Minibinder design against an Artemisia annua reverse transcriptase zinc-binding domain-containing protein

The binder covers a mostly helical surface of this target, where aromatic and aliphatic side chains lie among polar and charged ones. All structures and binding outcomes here come from computer prediction, and none is measured experimentally.

Target sequence: MESLLCPCCNNNVEDSNHVLFTCNVALELWNIIEMWLDLHIPEFVNIADMFEWIDEHDGGSKQWRILNTTCVTVIWILWMYRNSVVFDGTTIKKHQLFDMVVLFSYNWFCNRNSKGRINWNAWMQNPRM

Starting binder, 76 residues: MTQEELYKEIDKLSIEQLKELMKNILEEFGIEPFPDDEYSDRYIFGKGNEEFLKMILKLFVRVEPDVVEKLIKEVK

This is the structural model for those sequences.
Amino acid sequence: MESLLCPCCNNNVEDSNHVLFTCNVALELWNIIEMWLDLHIPEFVNIADMFEWIDEHDGGSKQWRILNTTCVTVIWILWMYRNSVVFDGTTIKKHQLFDMVVLFSYNWFCNRNSKGRINWNAWMQNPRM
Amino acid sequence: MTQEELYKEIDKLSIEQLKELMKNILEEFGIEPFPDDEYSDRYIFGKGNEEFLKMILKLFVRVEPDVVEKLIKEVK
């Protein structure tokens, strides 16, 4: 590796917490997720912060599952994006990340046969409604 | 199995077993696997990044422990 810098922003030393939470790419995605879920999401600095926040949310088991499913999907999509930048900077684009989160989290939530299934149009607008 | 026991089982898996487990979990989630192993190695698994793959799988343990327990037995 010729650089210790994050391949996604090229401004800070890369580690997993940076890639997932503090990189400008990650911050931008989390902000869109905050608007999508209609919920204030603090700036997490690691995965433990994220799960702590999810567990403190008292909206019931359906809300807990929605938050876990969507947030874990964000983690995975940010990593896929980082790998795309490293191996082939043209396959996954920054502007596709939100749509990928929406699609993958929908499939996950619905395929687990969770109580209170939500249709695609509702999920795309705001899964917490 | 407890969450801690599942974490220990994940830590024991080879890179090949970790990849198969991840693939099987995604299929259980209704997420279509990517079209070939080279694509998966580049984008889903991060070639040579065993520690990140273990981390993701442990996130799945927290959310879907029964799925992970079932599927971890299938890759061993």
């Amino acid at each position: 590796m010729e650089s210790l810098l994050c391949p996604c922003c090229n401004n800070n030393v890369e580690d997993s917490n940076h890639v997932l939470f503090t990189c400008n790419v990650a911050l931008e995605l989390w902000n869109i997720i905050e608007m999508w879920l209609d919920l204030h999401i603090p700036e997490f600095v690691n995965i433990a912060d994220m799960f702590e926040w999810i567990d403190e949310h008292d909206g019931g088991s359906k809300q807990w599952r929605i938050l876990n499913t969507t947030c874990v999907t964000v983690i995975w999509i940010l990593w896929m994006y980082r790998n795309s930048v490293v191996f082939d900077g043209t396959t996954i684009k920054k502007h596709q990340l939100f749509d990928m989160v929406v699609l993958f989290s929908y499939n996950w939530f619905c395929n687990r046969n969770s109580k209170g299934r939500i249709n695609w149009n509702a999920w795309m607008q705001n899964p917490r409604m | 199995m407890t969450q801690e026991e599942l974490y220990k089982e994940i830590d024991k898996l080879s890179i090949e077993q970790l990849k198969e487990l991840m693939k099987n979990i995604l299929e259980e989630f209704g997420i279509e696997p990517f079209p070939d192993d080279e694509y998966s190695d580049r984008y889903i698994f991060g070639k040579g990044n065993e520690e990140f793959l273990k981390m993701i799988l442990k996130l799945f343990v927290r959310v879907e422990p029964d799925v992970v327990e079932k599927l971890i037995k299938e890759v061993k």

Every replacement is in the binder. Each design is made from, and compared with, the best so far, called the reference.

The first design combines E28Q, G30M, I31A and L59Y. Originally, E28 forms a salt bridge with target R112, G30 grazes N107 and N111, I31 rests on W76 and F104, and L59 meets I47, F51, V72 and I75. Predicted affinity decreases sharply. The binder cannot be placed with confidence, so its contacts offer no explanation.

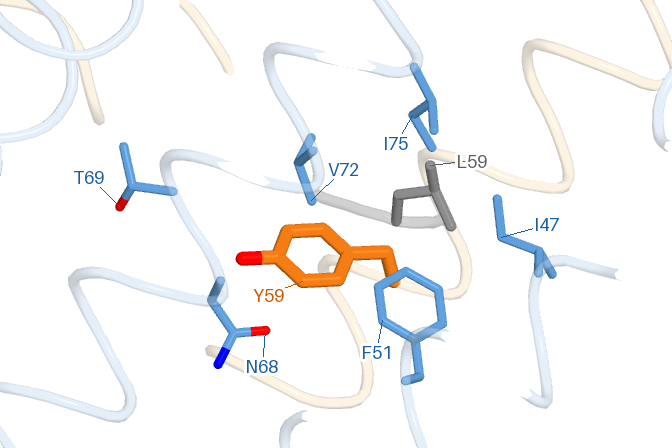
L59Y near target I47, F51, V72 and I75, with the old side chain gray, the new one orange and target residues blue. Only one of the repeated predictions is pictured each time, with dashes for its possible hydrogen bonds; the text goes by what most predictions agree on, which may be fewer bonds.

P33M changes a loop proline with no stable target contact, and L59A shortens the leucine facing target I47, F51, V72 and I75. This design is predicted to bind better and becomes the reference. M33 reaches target W76, M80 and F104, A59 keeps F51 and V72, and binder I56 now meets I75. Methionine may cover unused hydrophobic surface while alanine lets its helix settle, but their effects are not separated.

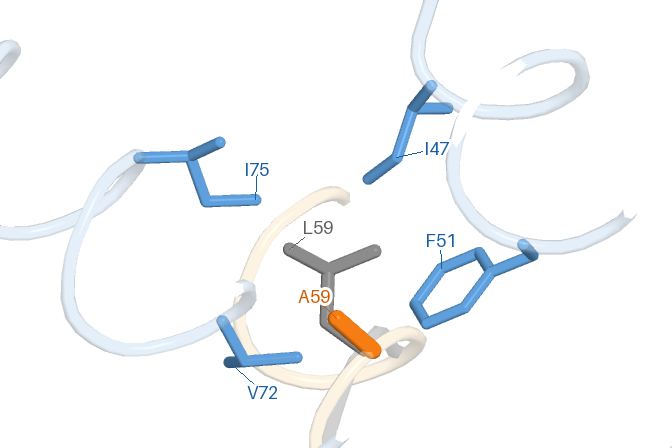
L59A with target I47, F51, V72 and I75.

R62K, V63T, E64I and V67L come together. R62 contacts target F51 and D55, V63 touches N68 and W108, and V67 touches R112. E64 forms salt bridges with target R65 and R112 and a hydrogen bond to W108. Predicted affinity is much lower. K62 keeps its partners, but T63 loses target N68, L67 disengages, and I64 merely lies against R112. Removing an acid from between arginines is a likely cost.

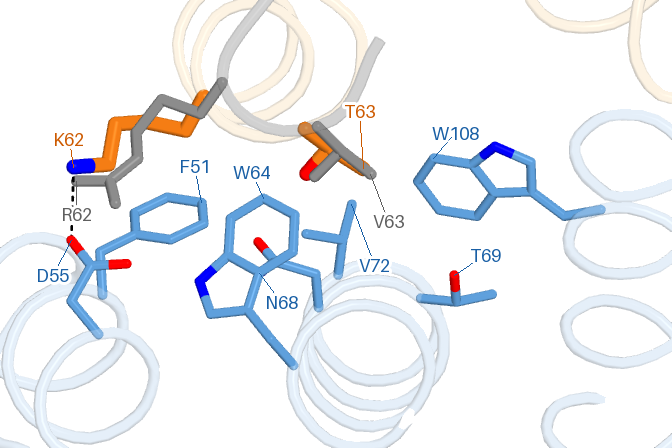
V63T and R62K near target F51, D55, N68 and W108.

F29L replaces a ring lying on target W108 and R112, and I31L alters the side chain on W76 and F104. Predicted affinity increases, and both leucines enter the reference. L29 retains those side-chain contacts, L31 sits against target F104 and W108, and binder M33 trades W76 for I92 and M100. The leucines may fit around the target's rings in a way that seats the loop more closely.

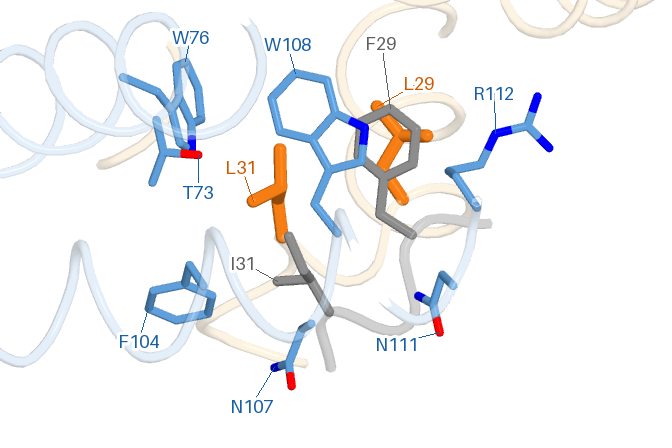
F29L and I31L with target W76, F104, W108 and R112.

The next design carries F34Y, R42M, Y43E and I44P. F34 touches target T91, R42 touches F87, and I44 meets W76 and W79. Y43 lies on target S84 and T91 and hydrogen-bonds to N83, D88 and T91. Predicted binding is reduced. The binder shifts, and none of the new residues holds a stable contact. Glutamate may be repelled by target D88, and proline may distort the binder's helix.

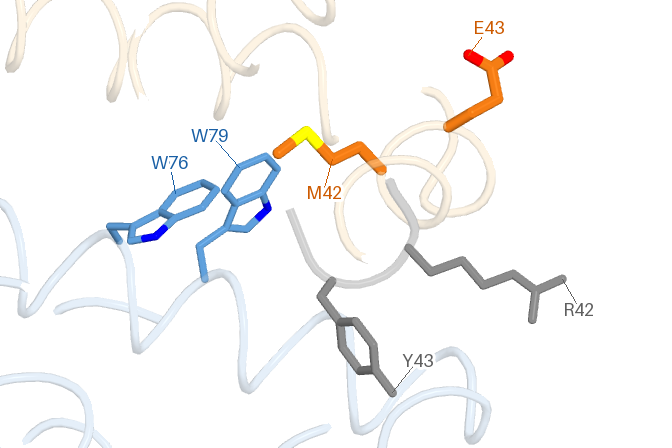
Y43E and R42M with target W76 and W79, the old binder overlaid on the new pose.

E28Q, L31Q, I44T and R62K replace residues that respectively graze target N111, rest on F104 and W108, meet W76 and W79, and engage F51 and D55. The set is predicted to be deleterious. Q31 gains hydrogen bonds to target F104 and N107 but leaves W108, T44 loses W76, and binder M33 loses M80 and I92. New polar bonds apparently do not repay the lost hydrophobic contact.

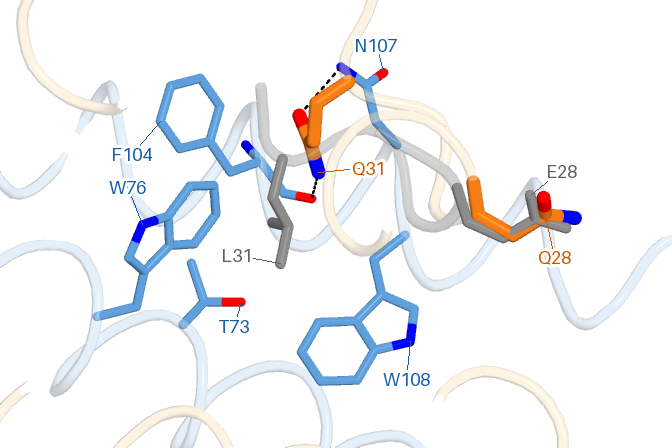
L31Q and E28Q near target W76, F104, N107 and W108.

F45L and K47N change residues that only brush the target, F45 at W79 and N83 and K47 at E2. They accompany F60Y, facing target V72 and W108, and E64M, facing R65, W108 and R112. Predicted affinity falls steeply. Y60 keeps its partners and N47 reaches target F87, but M64 retains only a contact with R112. The missing salt bridges are again a plausible cause.

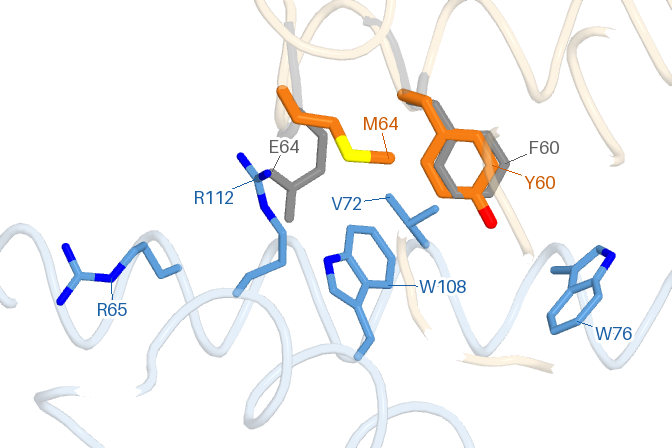
E64M and F60Y with target R65, V72, W108 and R112.

L29A trims the leucine on target W108 and R112, while F45L again replaces the ring skimming W79 and N83. This pair is predicted to bind far worse. A29 no longer reaches target R112, and L45 stays marginal. Alanine may be too small here, although F45 could also matter by supporting the binder's fold.

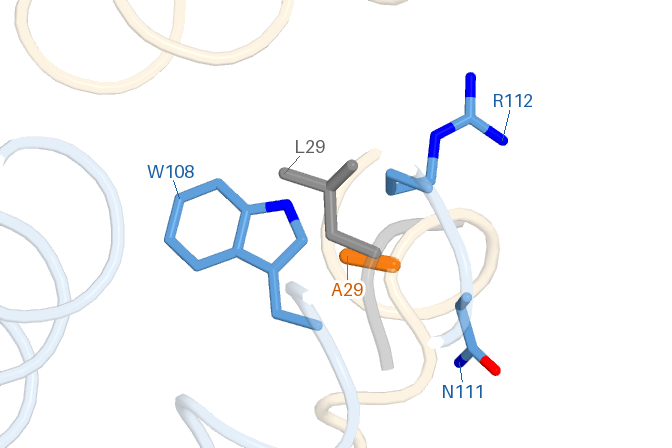
L29A with target W108, N111 and R112.

L26K and L31Y replace leucines that touch target W76 and the F104 and W108 rings, respectively. Predicted binding is greatly reduced. The binder moves, K26 only skims target W76, Y31 has no lasting contact, and binder M33 loses M80, I92 and M100. A charge and a bulky ring probably fit poorly among these aromatics.

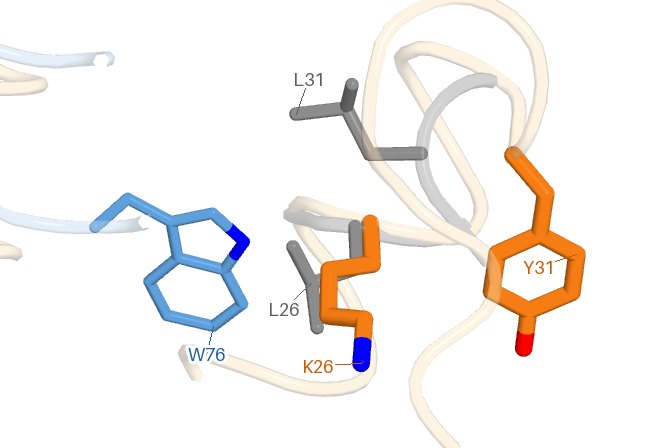
L31Y and L26K with target W76, the old binder overlaid on the new pose.

M33R replaces the methionine spanning target M80, I92, M100 and F104, and V63N replaces the valine against N68 and W108. Predicted affinity is lower. N63 keeps its contacts and adds hydrogen bonds to target R65 and T69, whereas R33 loses hold of the target. This points to a charged side chain being unsuited to the hydrophobic patch.

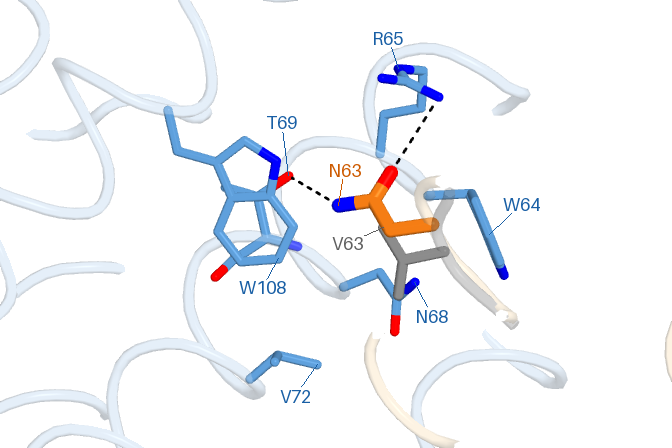
V63N with target R65, N68, T69 and W108.

L31M, at target F104 and W108, is paired with M55L, at target I47. Predicted binding is essentially unchanged, and the reference stays. Both new residues keep the same partners, suggesting that these sites accept either flexible hydrophobic side chain.

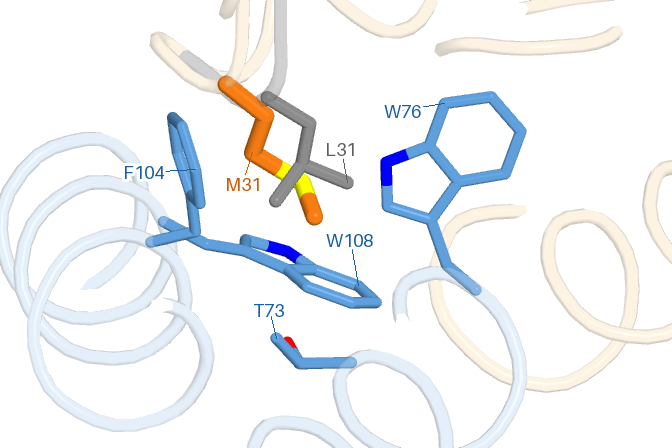
L31M with target W76, F104 and W108.

Y39R changes a loop residue without a stable contact, and R62L removes the arginine that lies on target F51 and pairs with D55. Together they are predicted to be neutral and are not kept. L62 still touches target F51, and R39 forms a salt bridge with D88. Either the new bridge offsets the lost one or neither contributes much.

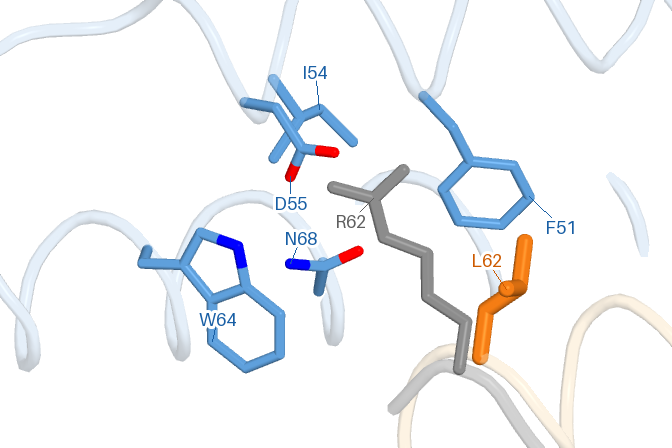
R62L with target F51 and D55.

Y39W, Y43T, A59W and E64D follow. Y39 is unengaged, Y43 contacts target N83, S84, D88 and T91, A59 faces F51 and V72, and E64 holds R65, W108 and R112. Predicted affinity decreases greatly. In a shifted pose, W39 makes only glancing contact, T43 keeps just its backbone bond to target N83, and D64 keeps only R112. W59 gains target N68 and W108, but its bulk may displace the helix while the shortened side chains lose their reach.

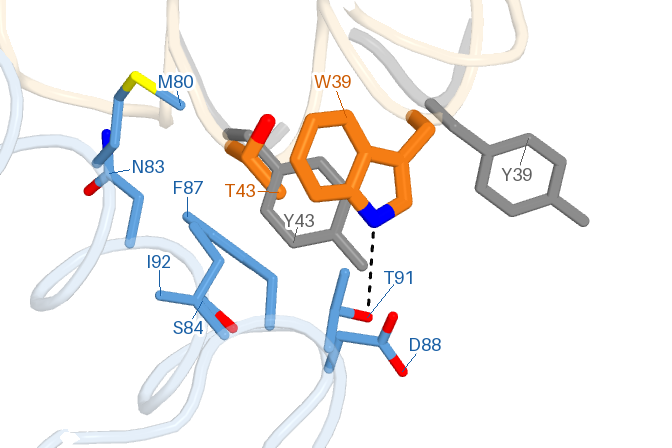
Y43T and Y39W near target M80, N83, S84, D88 and T91.

R42K, I44T, K47N and I56L alter residues that respectively touch target F87, meet W76 and W79, graze E2, and rest on I75. Predicted binding is improved, making this the reference. K42 and T44 keep their partners, N47 skims target R82 and V86, and L56 adds W76, which also gains a backbone hydrogen bond with binder L31. A closer fit around that tryptophan may explain the gain, though no replacement is isolated.

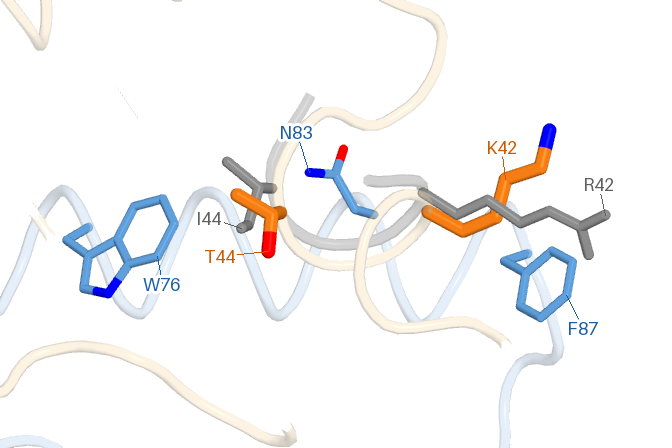
I44T and R42K with target W76, N83 and F87.

Another design joins L29Y, Y43H, N47Y and N49I. L29 lies on target W108 and R112, Y43 contacts N83, S84, F87, D88 and T91, N47 skims R82 and V86, and N49 touches W79. Predicted affinity is far lower. The binder repositions, Y29 loses target R112, H43 keeps only F87, and Y47 and I49 are unengaged. Histidine probably cannot reproduce the tyrosine's hydrogen bonds, though the other changes may share the cost.

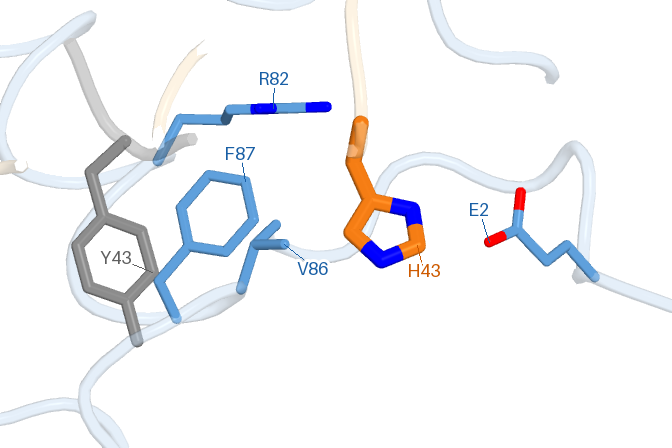
Y43H near target R82, V86 and F87, the old binder overlaid on the new pose.

E32A and G46D change residues with only glancing contacts, E32 at target F104 and G46 at W79 and N83. With them come F34R, at target T91 and I92, and F52P, at S16, L20 and W79. The design is predicted to bind worse. D46 gains a salt bridge with target R82, but R34 disengages and P52 keeps only W79. Lost packing at binder position 34 or a proline-strained helix could be responsible.

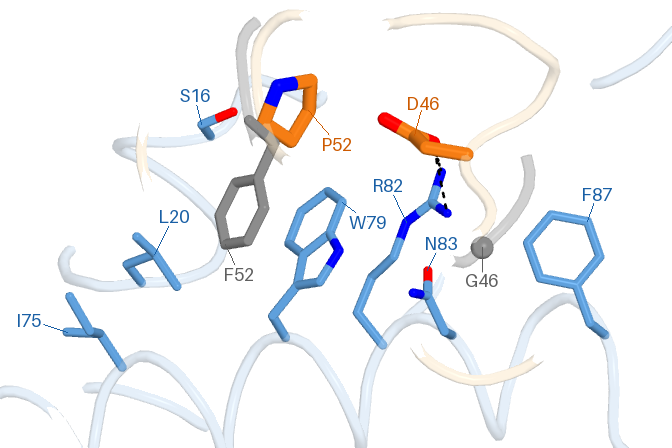
F52P and G46D with target S16, L20, W79 and R82.

N47D changes the asparagine skimming target R82 and V86, and L56M the leucine on I75 and W76. Predicted affinity decreases. M56 adds target W79 and D47 has no stable contact, while the binder shifts, parting L29 from target W108 and M33 from F104. The local contacts do not explain why it moves.

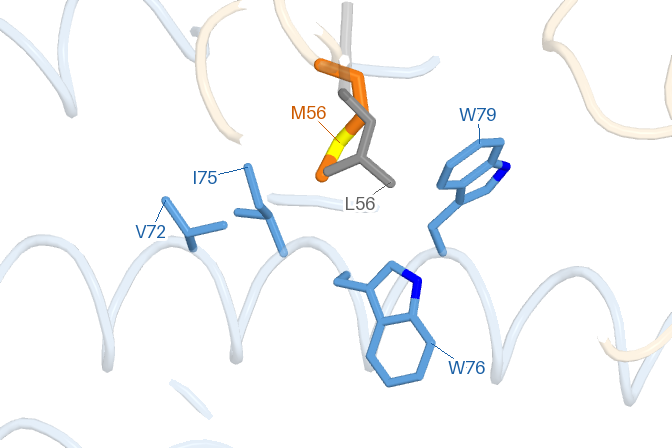
L56M with target I75, W76 and W79.

E28M replaces a residue grazing target N111, and F52D replaces the ring on S16, L20 and W79. Predicted affinity is about the same, so the reference stands. M28 remains marginal and D52 keeps only target W79. The ring's other contacts therefore appear dispensable.

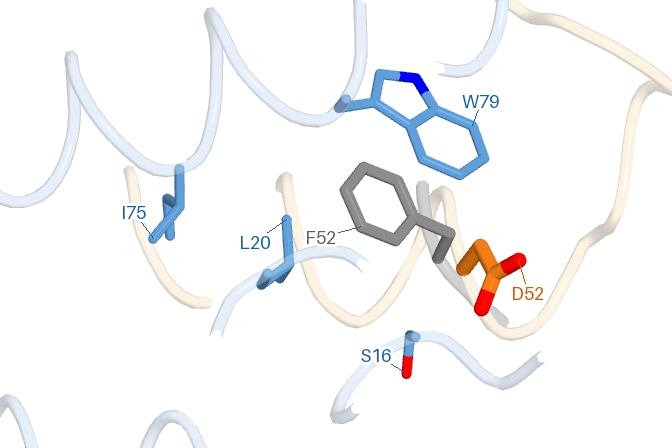
F52D with target S16, L20, I75 and W79.

The best design overall carries F29L, I31L, P33M, R42K, I44T, K47N, I56L and L59A. It is predicted to bind far better than the starting binder, with a confidently modelled interface.

Final binder: MTQEELYKEIDKLSIEQLKELMKNILEELGLEMFPDDEYSDKYTFGNGNEEFLKMLLKAFVRVEPDVVEKLIKEVK

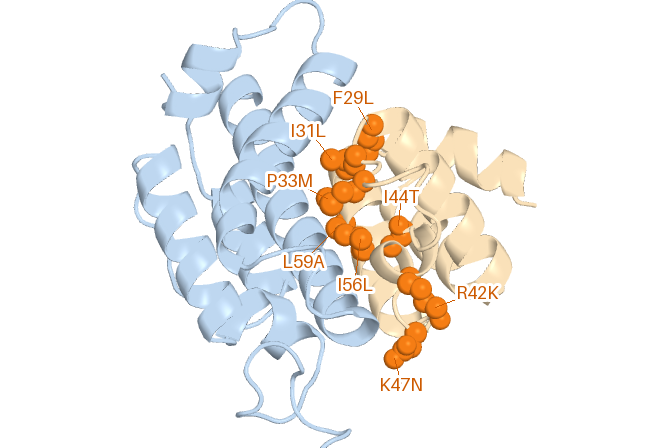
The final complex, with the target pale blue, the binder pale orange and side chains that differ from the start as orange spheres.

The predictions favor flexible hydrophobic side chains around target W76, F104 and W108: leucine at binder positions 26, 29 and 56, and leucine or methionine at 31. They also favor methionine at binder position 33, against target M80, M100 and F104, and phenylalanine at 34, against T91 and I92. A small residue suits binder position 59, facing target F51 and V72. The favored polar anchors are binder Y43, bonded to target D88 and T91, and binder E64, between target R65 and R112. Binder positions 28, 52, 55 and 62 appear more tolerant.

Since replacements were made in groups, individual assignments remain inferences. The predictions argue against replacing binder Y43 or E64, putting charges at 26, 33 or 34, placing large rings at 29, 31 or 59, adding prolines to the binder's helices, and giving up hydrophobic contact for extra polar bonds.